# Shaping a minibinder against a putative phiE125 gp8 family phage protein

Our target was a putative phiE125 gp8 family phage protein from Rhodothalassium salexigens, and the sequence used may represent just one domain of it.

Target sequence: MRASLKRIDAPAAPAVATQAVAAHLRLEDADAIAGLEPLIAQATEALERHLRRALIEQRFRLRLGQWPLGAVRLPRPPLIAVDAVTVTDAQGTEQPVDPALYHVDTDAEPGLLTPVRASALPAPQGPAGAVTLTFTAGYGAGWNQVPDDLRGAIVMTVAHWYDRRDGDTALPPGARALVAGYRMIGL

The site was mostly helical. One stretch of the target, from Asp148 to Arg164, presented the nonpolar Val155, Met156 and Ala159 between charged ends. Alongside lay Pro173, Gly174, Ala177 and Leu178, while His24 and the loop residue Arg26 formed another edge.

We began with a 66-residue minibinder: SYPEQFPQLLEAYFRLRFELREALRGASEEERERALDELDEAFARAFARLLAEYQRWRRRHRRRRS

Computed backbone of the complex, before any changes:
């Protein structure tokens, strides 16, 4: 059974303040400033894909066919919390796993979920059996909790796209260089 | 995660970007895009050099052995 990952709650706030982007671009026109918001969202998503990270806190659902040997690695660091864990029973019904049966390490990257003892976790049952983990990831709820260099890369990317008409949606080389230290550490 | 010089370098990037855009107000769209791409490439190299220097500095100043 293959693993699948789905975002179930999108970020509720932008990863950079629109007015901060406008200030860097020296834009004062209200319509031009409003036009930055979709570019900020697109640049943030491109950066999140590039880094395989979550910037503003958001929720994901990870579904596994079975428990891995050892710890479950939670994608899209940094991990804030594991919100729920379920396994399917013999009737195909999702049953909650008692949080006392596992430890969550939110300081690790990727975050880790580890059984308290070998074989402590109930196995999923049935032909469609699955383990489902719902978790929250990101640097925090607001832009000021996102690291400065990640925010800088978003602003560089928005500036690049703002000035172009060719529809380029790639992160520019300067933004990629700025965030190079965030790629694939711990994943 | 980067040394203190990265915020200064990023600020210099935006200042130079603004000045370049103003200098090229009368230029074609292609001319402006090419010039801005060249600026981005130059700053990509500058960020990469600074990261390499920082990583080298870290290796030389790794934690003291007891």
């Amino acid at each position: 059974m293959r693993a699948s990952l789905k975002r179930i709650d999108a970020p509720a706030a932008p990863a950079v303040a629109t007015q901060a982007v406008a200030a860097h671009l020296r834009l004062e026109d209200a319509d031009a400033i409003a036009g930055l918001e979709p570019l900020i969202a697109q640049a943030t998503e491109a950066l999140e894909r590039h880094l395989r990270r979550a910037l503003i806190e958001q929720r994901f659902r990870l579904r596994l066919g079975q428990w891995p040997l050892g710890a479950v690695r939670l994608p899209r660091p940094p991990l804030i919390a594991v919100d729920a864990v379920t396994v399917t029973d013999a009737q195909g019904t999702e049953q909650p796993v008692d949080p006392a049966l596992y430890h969550v390490d939110t300081d690790a990257e990727p975050g880790l979920l580890t059984p308290v003892r070998a074989s402590a976790l109930p196995a999923p049952q049935g032909p469609a059996g699955a383990v489902t983990l719902t978790f929250t990831a990101g640097y925090g709820a607001g832009w000021n909790q996102v690291p400065d260099d990640l925010r800088g890369a978003i602003v560089m990317t928005v500036a690049h796209w703002y000035d172009r008409r060719d529809g380029d949606t790639a992160l520019p080389p300067g933004a990629r260089a700025l965030v190079a230290g965030y790629r694939m550490i711990g994943l | 995660s980067y040394p203190e010089q990265f915020p200064q370098l990023l600020e210099a990037y935006f200042r130079l970007r603004f000045e370049l855009r103003e200098a090229l107000r009368g230029a074609s769209e292609e001319e402006r895009e090419r010039a801005l791409d060249e600026l981005d490439e130059a700053f990509a190299r500058a960020f990469a050099r600074l990261l390499a220097e920082y990583q080298r500095w870290r290796r030389r100043h790794r934690r003291r052995r007891s």

Two of its helices met the site. The first laid Leu10, Tyr13 and Phe14 against the target's Met156, and the second reached from the target's Arg164 across to Leu178.

None of these binders was made or tested, so every structure and every effect on binding is a prediction. Each candidate carried one or more swaps in the binder and was compared with the working design, the best one up to that point.

## 1. Binder positions 18, 33 and 47

Phe18His + Glu33Asn + Phe47Tyr was predicted to boost binding, and it became the working design. In the first helix, His18 kept the contact with the target's Arg26 and added a hydrogen bond that phenylalanine could not make. In the second, Asn33 stayed against the target's Arg164. Tyr47 held on to the target's Ala177 and Leu178 but left Met156 and Gly174, which the binder's Phe43 picked up. The binder's Arg32 also gained a hydrogen bond to the backbone of target Asp163. Better polar pairing at the edge may have helped, but we could not credit any one swap.

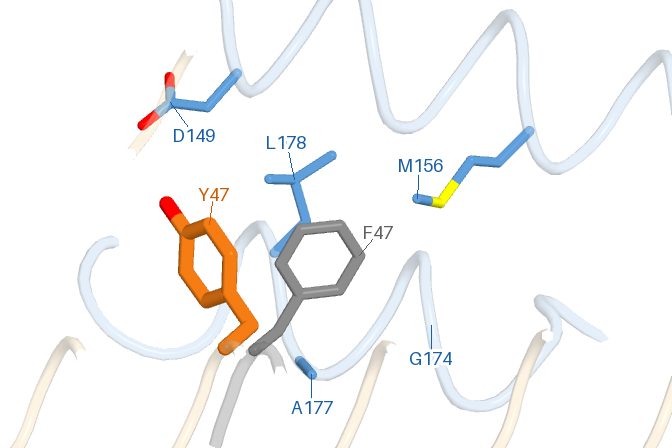
Phe47Tyr near target Met156, Gly174, Ala177 and Leu178, with the old side chain in gray, the new one in orange and the target's residues in blue. The close-ups each come from a single predicted structure, whose polar contacts are dashed; the text follows the consensus of the predictions, so the two can differ.

## 2. Binder positions 11, 32 and 47

With Glu11Asp + Arg32His + Tyr47Asp, predicted binding diminished sharply, and we kept the working design. No reliable bound arrangement emerged, so only the old contacts could guide us. Glu11 had no lasting partner, Arg32 had bonded to the backbone of target Asp163, and Tyr47 had covered target Ala177 and Leu178. Putting a small, charged group on that nonpolar patch was a plausible cause, though it was not tested alone.

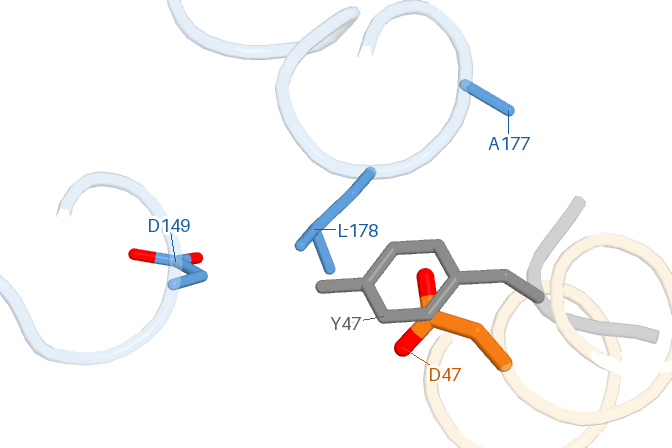
Tyr47Asp, shown with target Asp149, Ala177 and Leu178.

## 3. Binder positions 14, 17 and 36

The candidate Phe14Ile + Arg17Trp + Leu36Val was predicted to diminish binding and was set aside. Phe14 had rested against the target's His24, Val155 and Met156, whereas isoleucine only grazed that area. Trp17 spread over target Leu25, Ala159 and Tyr162 but gave up arginine's salt bridge to Asp163, and Val36 met target His160. The new contacts perhaps failed to repay the loss of a ring or a charge pair.

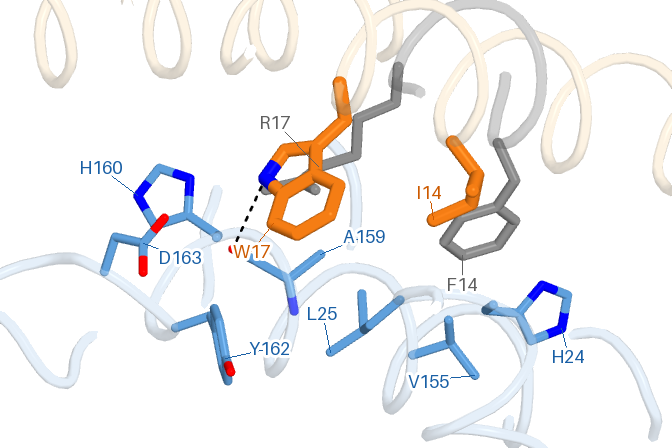
Arg17Trp and Phe14Ile among target His24, Leu25, Val155, Ala159, Tyr162 and Asp163.

## 4. Binder position 33

Asn33His left predicted binding about where it was, so it was not adopted. Like asparagine, histidine leaned on the target's Arg164, and it added a hydrogen bond to the backbone of Asp163. The binder's Arg32 lost its own bond to that backbone, however, which suggested an even trade.

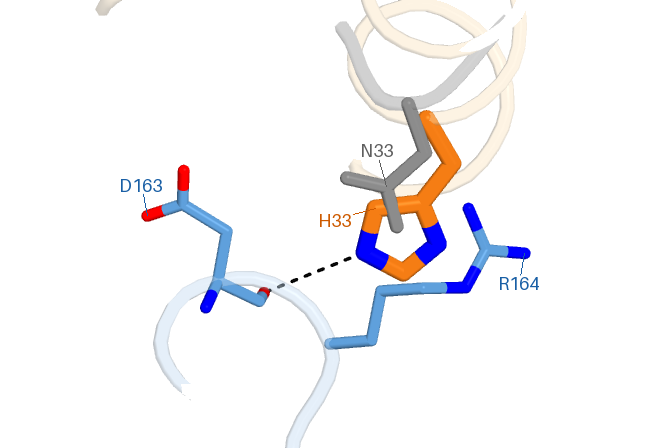
Asn33His beside target Asp163 and Arg164.

## 5. Binder positions 7, 17 and 33

Pro7Arg + Arg17Tyr + Asn33His made no real difference to predicted binding, and the working design stood. Neither residue at position 7 had a steady partner. Tyr17 lay against the target's His24 and Ala159, and a hydrogen bond to Asp163 replaced the salt bridge. His33 again took over the backbone bond from the binder's Arg32. Gains and losses appeared to balance.

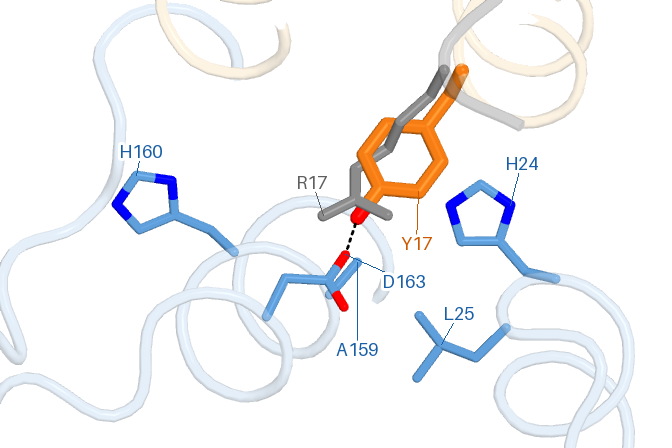
Arg17Tyr with target His24, Ala159 and Asp163 nearby.

## 6. Binder position 43

The single swap Phe43Asn was predicted to diminish binding greatly, and we dropped it. From the second helix, the phenylalanine ring had covered the target's Met156, Gly174 and Leu178. Asparagine, shorter and polar, only brushed Met156 and Gly174. The binder's Tyr47 gained contact with Met156, but this apparently could not replace a large nonpolar side chain at 43.

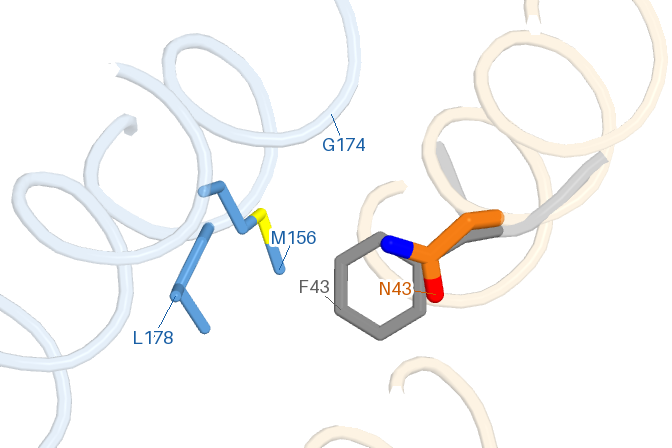
Phe43Asn facing target Met156, Gly174 and Leu178.

## 7. Binder position 13

Tyr13Phe was predicted to boost binding, and this candidate became the working design, keeping the swaps from candidate 1. Only a hydroxyl group was removed, and the ring still lay against the target's Met156. Around it, the first helix changed partners: Pro7 and Leu10 gained target Asp148, and Phe14 gained target Gly152, while Arg17 lost its hold on target Ala159 and its salt bridge to Asp163. A purely nonpolar ring may have suited the methionine better, although the direct contact did not explain the gain.

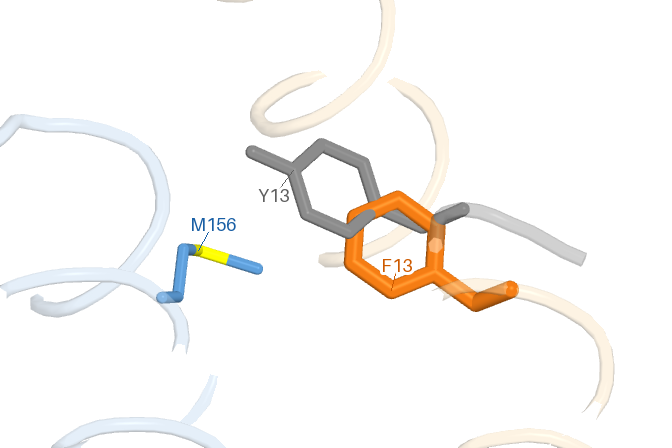
Tyr13Phe next to target Met156.

## 8. Binder positions 15, 18 and 37

For Arg15Ile + His18Ala + Asp37Gln, predicted binding was roughly unchanged, and none of the swaps was kept. Ile15 lost a faint contact with the target's Arg26, and Ala18 scarcely reached that residue. Asp37 had formed a hydrogen bond with target His160 and a salt bridge with Arg164, and glutamine kept neither. The binder shifted, however, and its Arg17 formed hydrogen bonds to target His24 and the backbone of Ala159, which may have compensated.

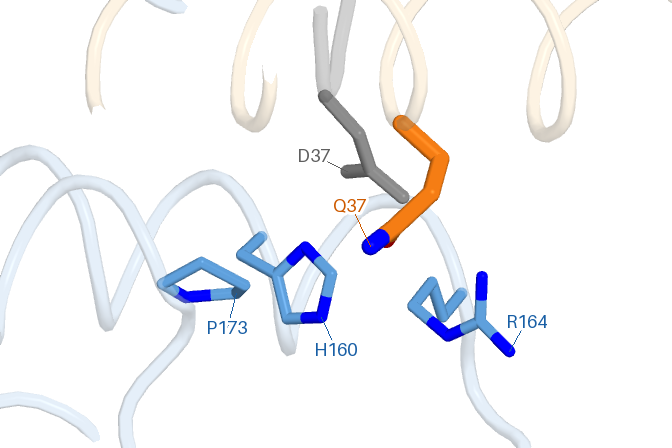
Asp37Gln near target His160, Arg164 and Pro173.

## 9. Binder position 17

On its own, Arg17Tyr was predicted to diminish binding, so arginine stayed. By now Arg17 only skimmed the target, whereas tyrosine pressed against target Leu25, Ala159 and Asp163 and hydrogen-bonded to the aspartate. But the binder moved, separating its Pro7 and Leu10 from target Asp148 and its Phe14 from target Gly152. The same swap had been tolerated in candidate 5, with other swaps and with Tyr13, so its cost probably depended on the surroundings.

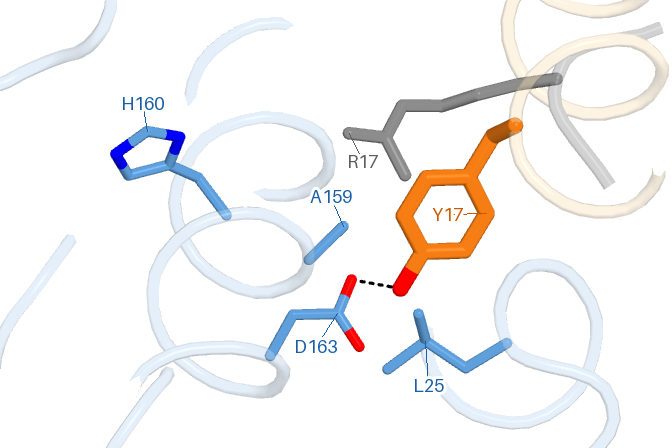
Arg17Tyr against target Leu25, Ala159 and Asp163.

## 10. Binder positions 18, 37 and 44

A large drop in predicted binding followed His18Leu + Asp37Glu + Ala44Pro, and the working design was retained. Leu18 still touched the target's Arg26. Glu37 preserved the salt bridge to target Arg164 but lost the hydrogen bond to His160. Pro44 kept alanine's contacts with target Gly174, Ala177 and Leu178 and added Met156. These modest changes hardly explained the drop. Proline lacks the backbone hydrogen that a helix needs for its internal bonding, so strain in the second helix was a reasonable suspect, though unproven.

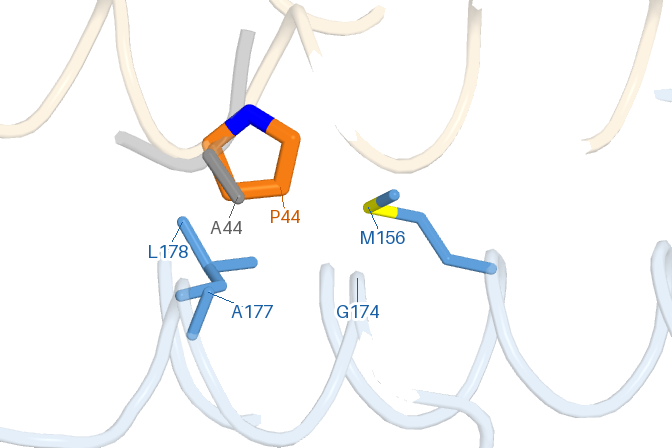
Ala44Pro with target Met156, Gly174, Ala177 and Leu178.

## 11. Binder positions 7, 14 and 15

Pro7Leu + Phe14Leu + Arg15His was predicted to diminish binding steeply and went no further. Leu7 kept the contact with target Asp148, and His15 gained a hydrogen bond to target Arg26. Leu14 still reached the target's His24 and Val155 but lost Gly152 and Met156, and the binder shifted. As in candidate 3, a smaller side chain at 14 accompanied the decline. That hinted that the ring's reach mattered, though other swaps were present both times.

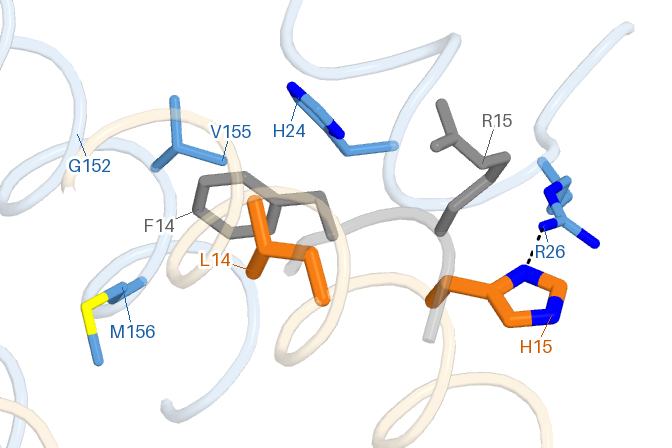
Phe14Leu and Arg15His among target His24, Arg26, Gly152, Val155 and Met156.

## 12. Binder position 33

Tried now alongside Phe13, Asn33His had no appreciable effect on predicted binding, and asparagine remained. Histidine again kept the contact with target Arg164 and bonded to the backbone of Asp163, while the binder's Arg17 recovered its salt bridge to that aspartate. Such polar links may have gained little over bonding to water.

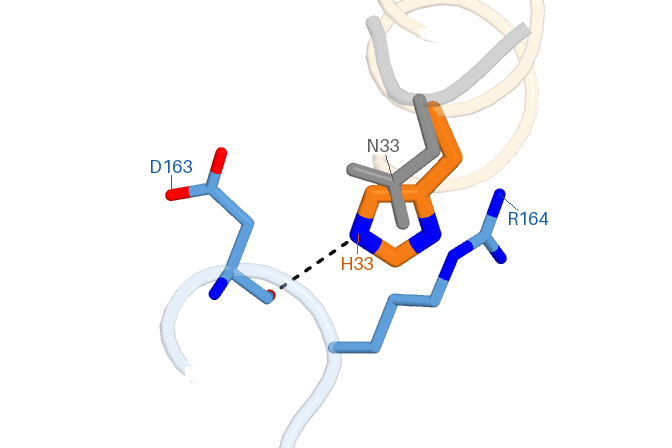
Asn33His alongside target Asp163 and Arg164.

## 13. Binder position 44

Ala44Val was predicted to diminish binding, and we kept the alanine. Its methyl group had nestled against the target's Gly174, Ala177 and Leu178. Valine touched Pro173 and Ala177 instead, and the binder's first helix lost contact with target Asp148 and Gly152. Glycine lets a partner come very close, so the branched side chain was probably too bulky there. Valine is also less comfortable in a helix than alanine.

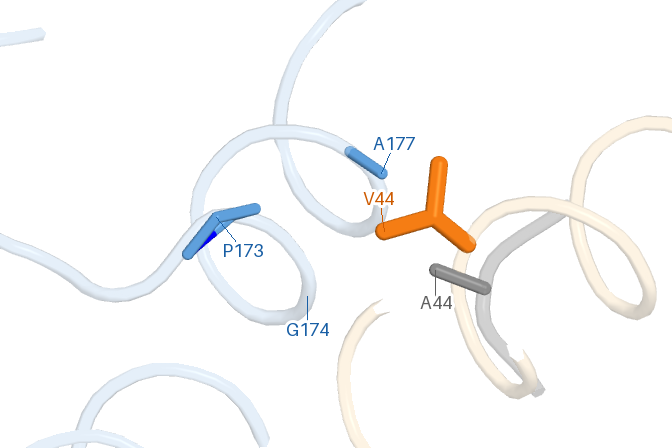
Ala44Val near target Pro173, Gly174 and Ala177, with the old binder laid onto the new pose.

## 14. Binder position 11

Predicted binding held about level with Glu11Gln, which was not carried forward. Glutamate had only grazed the target's His24 from the first helix, and glutamine had no steady partner. The charge there seemed to contribute little.

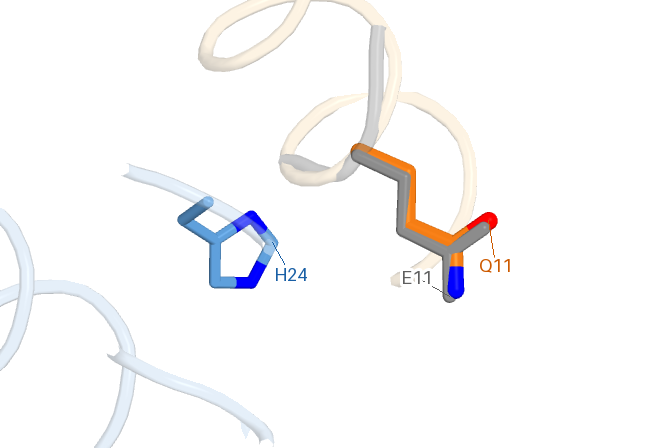
Glu11Gln, shown with target His24.

## 15. Binder position 2

Tyr2Arg neither boosted nor diminished predicted binding to any clear degree, so the working design stood. In the binder's opening loop, tyrosine had lightly touched target Pro147 and Asp149. Arginine settled against Asp149, but without a salt bridge. The binder's Phe6 gained target Asp148, Asp149 and Gly152 as its Leu10 and Phe14 gave up contacts there, apparently another even exchange.

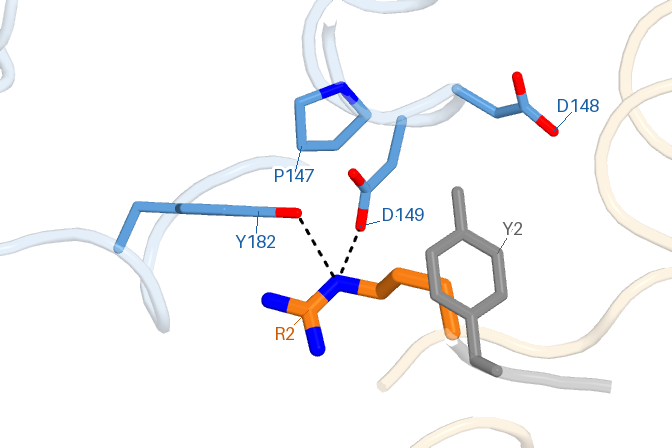
Tyr2Arg near target Pro147, Asp148, Asp149 and Tyr182.

## 16. Binder positions 2, 40 and 41

Together, Tyr2Leu + Asp40Ala + Glu41Asp diminished predicted binding, and we discarded them. Leu2 had no lasting contact. In the second helix, Ala40 lost aspartate's contact with target Met156, and Asp41 hardly reached target Pro173, where glutamate had rested. The binder also shifted. Shortening neighboring side chains may have loosened this helix's fit, but the swaps were not separated.

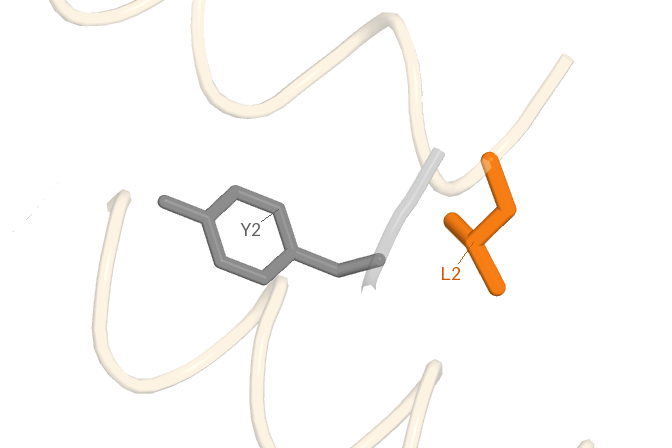
Tyr2Leu, with the old binder laid onto the new pose and no target residue close enough to be drawn.

## 17. Binder position 37

Asp37Gln alone was predicted to diminish binding, and aspartate was kept. The hydrogen bond to target His160 and the salt bridge to Arg164 both disappeared, leaving only glancing contacts and a shifted binder. A short, negative side chain seemed well matched to that histidine and arginine. The level outcome of candidate 8 suggested that its other swaps had offset this cost.

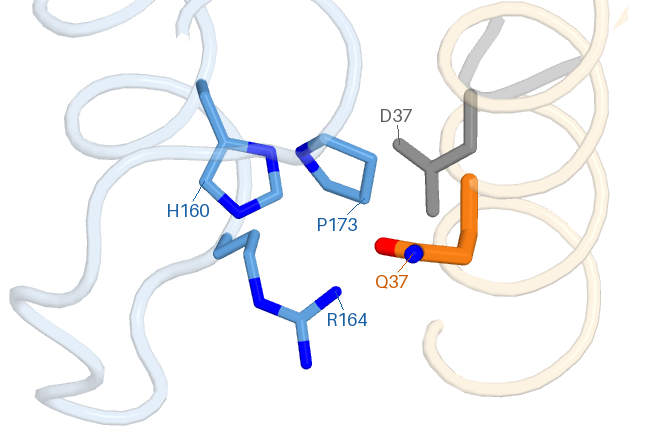
Asp37Gln facing target His160, Arg164 and Pro173.

## 18. Binder position 43

Phe43Leu was predicted to diminish binding severely, leaving the working design in place. Phe43 by now only brushed the target's Leu178, while leucine made contact with Met156, so direct contacts did not account for the loss. The binder shifted, and its first helix let go of target Asp148. Since asparagine had also fared badly, nonpolar character alone seemed insufficient. The ring may have braced the binder's helices in a shape that fitted the site.

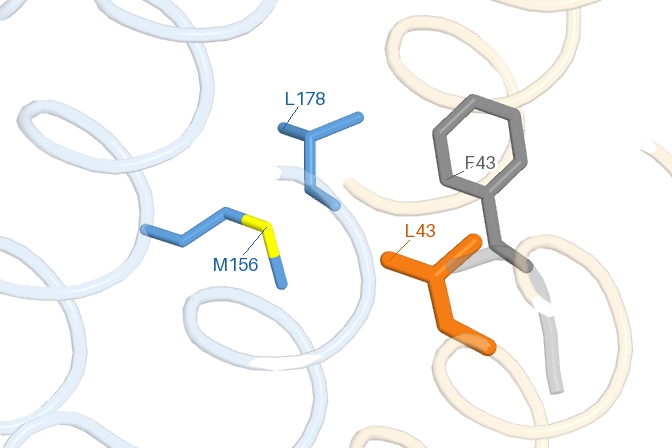
Phe43Leu beside target Met156 and Leu178.

## The resulting design

The best design overall was candidate 7, which differed from the start by Tyr13Phe + Phe18His + Glu33Asn + Phe47Tyr. It was predicted to bind far better than the starting design, and its interface was modelled with confidence.

Final sequence: SYPEQFPQLLEAFFRLRHELREALRGASEEERNRALDELDEAFARAYARLLAEYQRWRRRHRRRRS

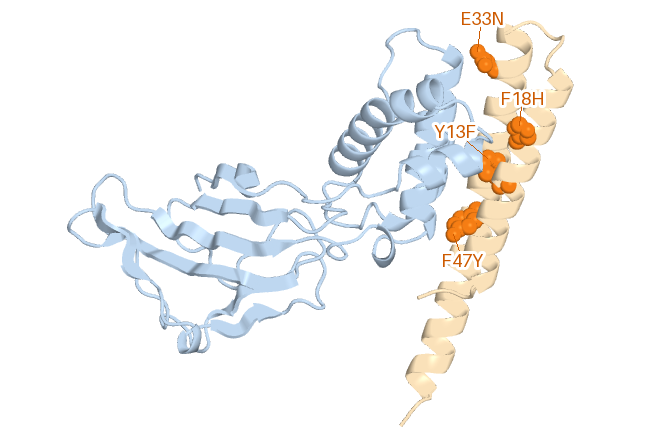
The whole final complex, with the target in pale blue, the binder in pale orange and the side chains that differ from the start as orange spheres.

## What the predictions favored

At the center, the predictions favored aromatic rings around the target's Met156. Phenylalanine beat tyrosine at binder position 13, and Phe14 spanned the target's His24, Gly152, Val155 and Met156. Binder position 43 needed its phenylalanine despite little direct contact. Beside it, small Ala44 suited the close approach to target Gly174, and Tyr47 covered target Leu178.

At the edges, they favored the binder's Asp37 paired with target His160 and Arg164, while the binder's Arg21 kept a salt bridge to target Asp163. Binder His18 and Asn33 sat by target Arg26 and Arg164, though neither was shown to help on its own. Binder positions 2, 11 and 33 tolerated the single swaps tried.

The clearest things to avoid were asparagine or leucine at binder position 43, valine at 44 and, in this design, glutamine at 37 or tyrosine at 17. Smaller side chains at 14, proline at 44 and aspartate at 47 were also suspect, though they appeared only in combinations. Throughout, an added contact did not guarantee better predicted binding, and the fit of both helices together seemed to matter more.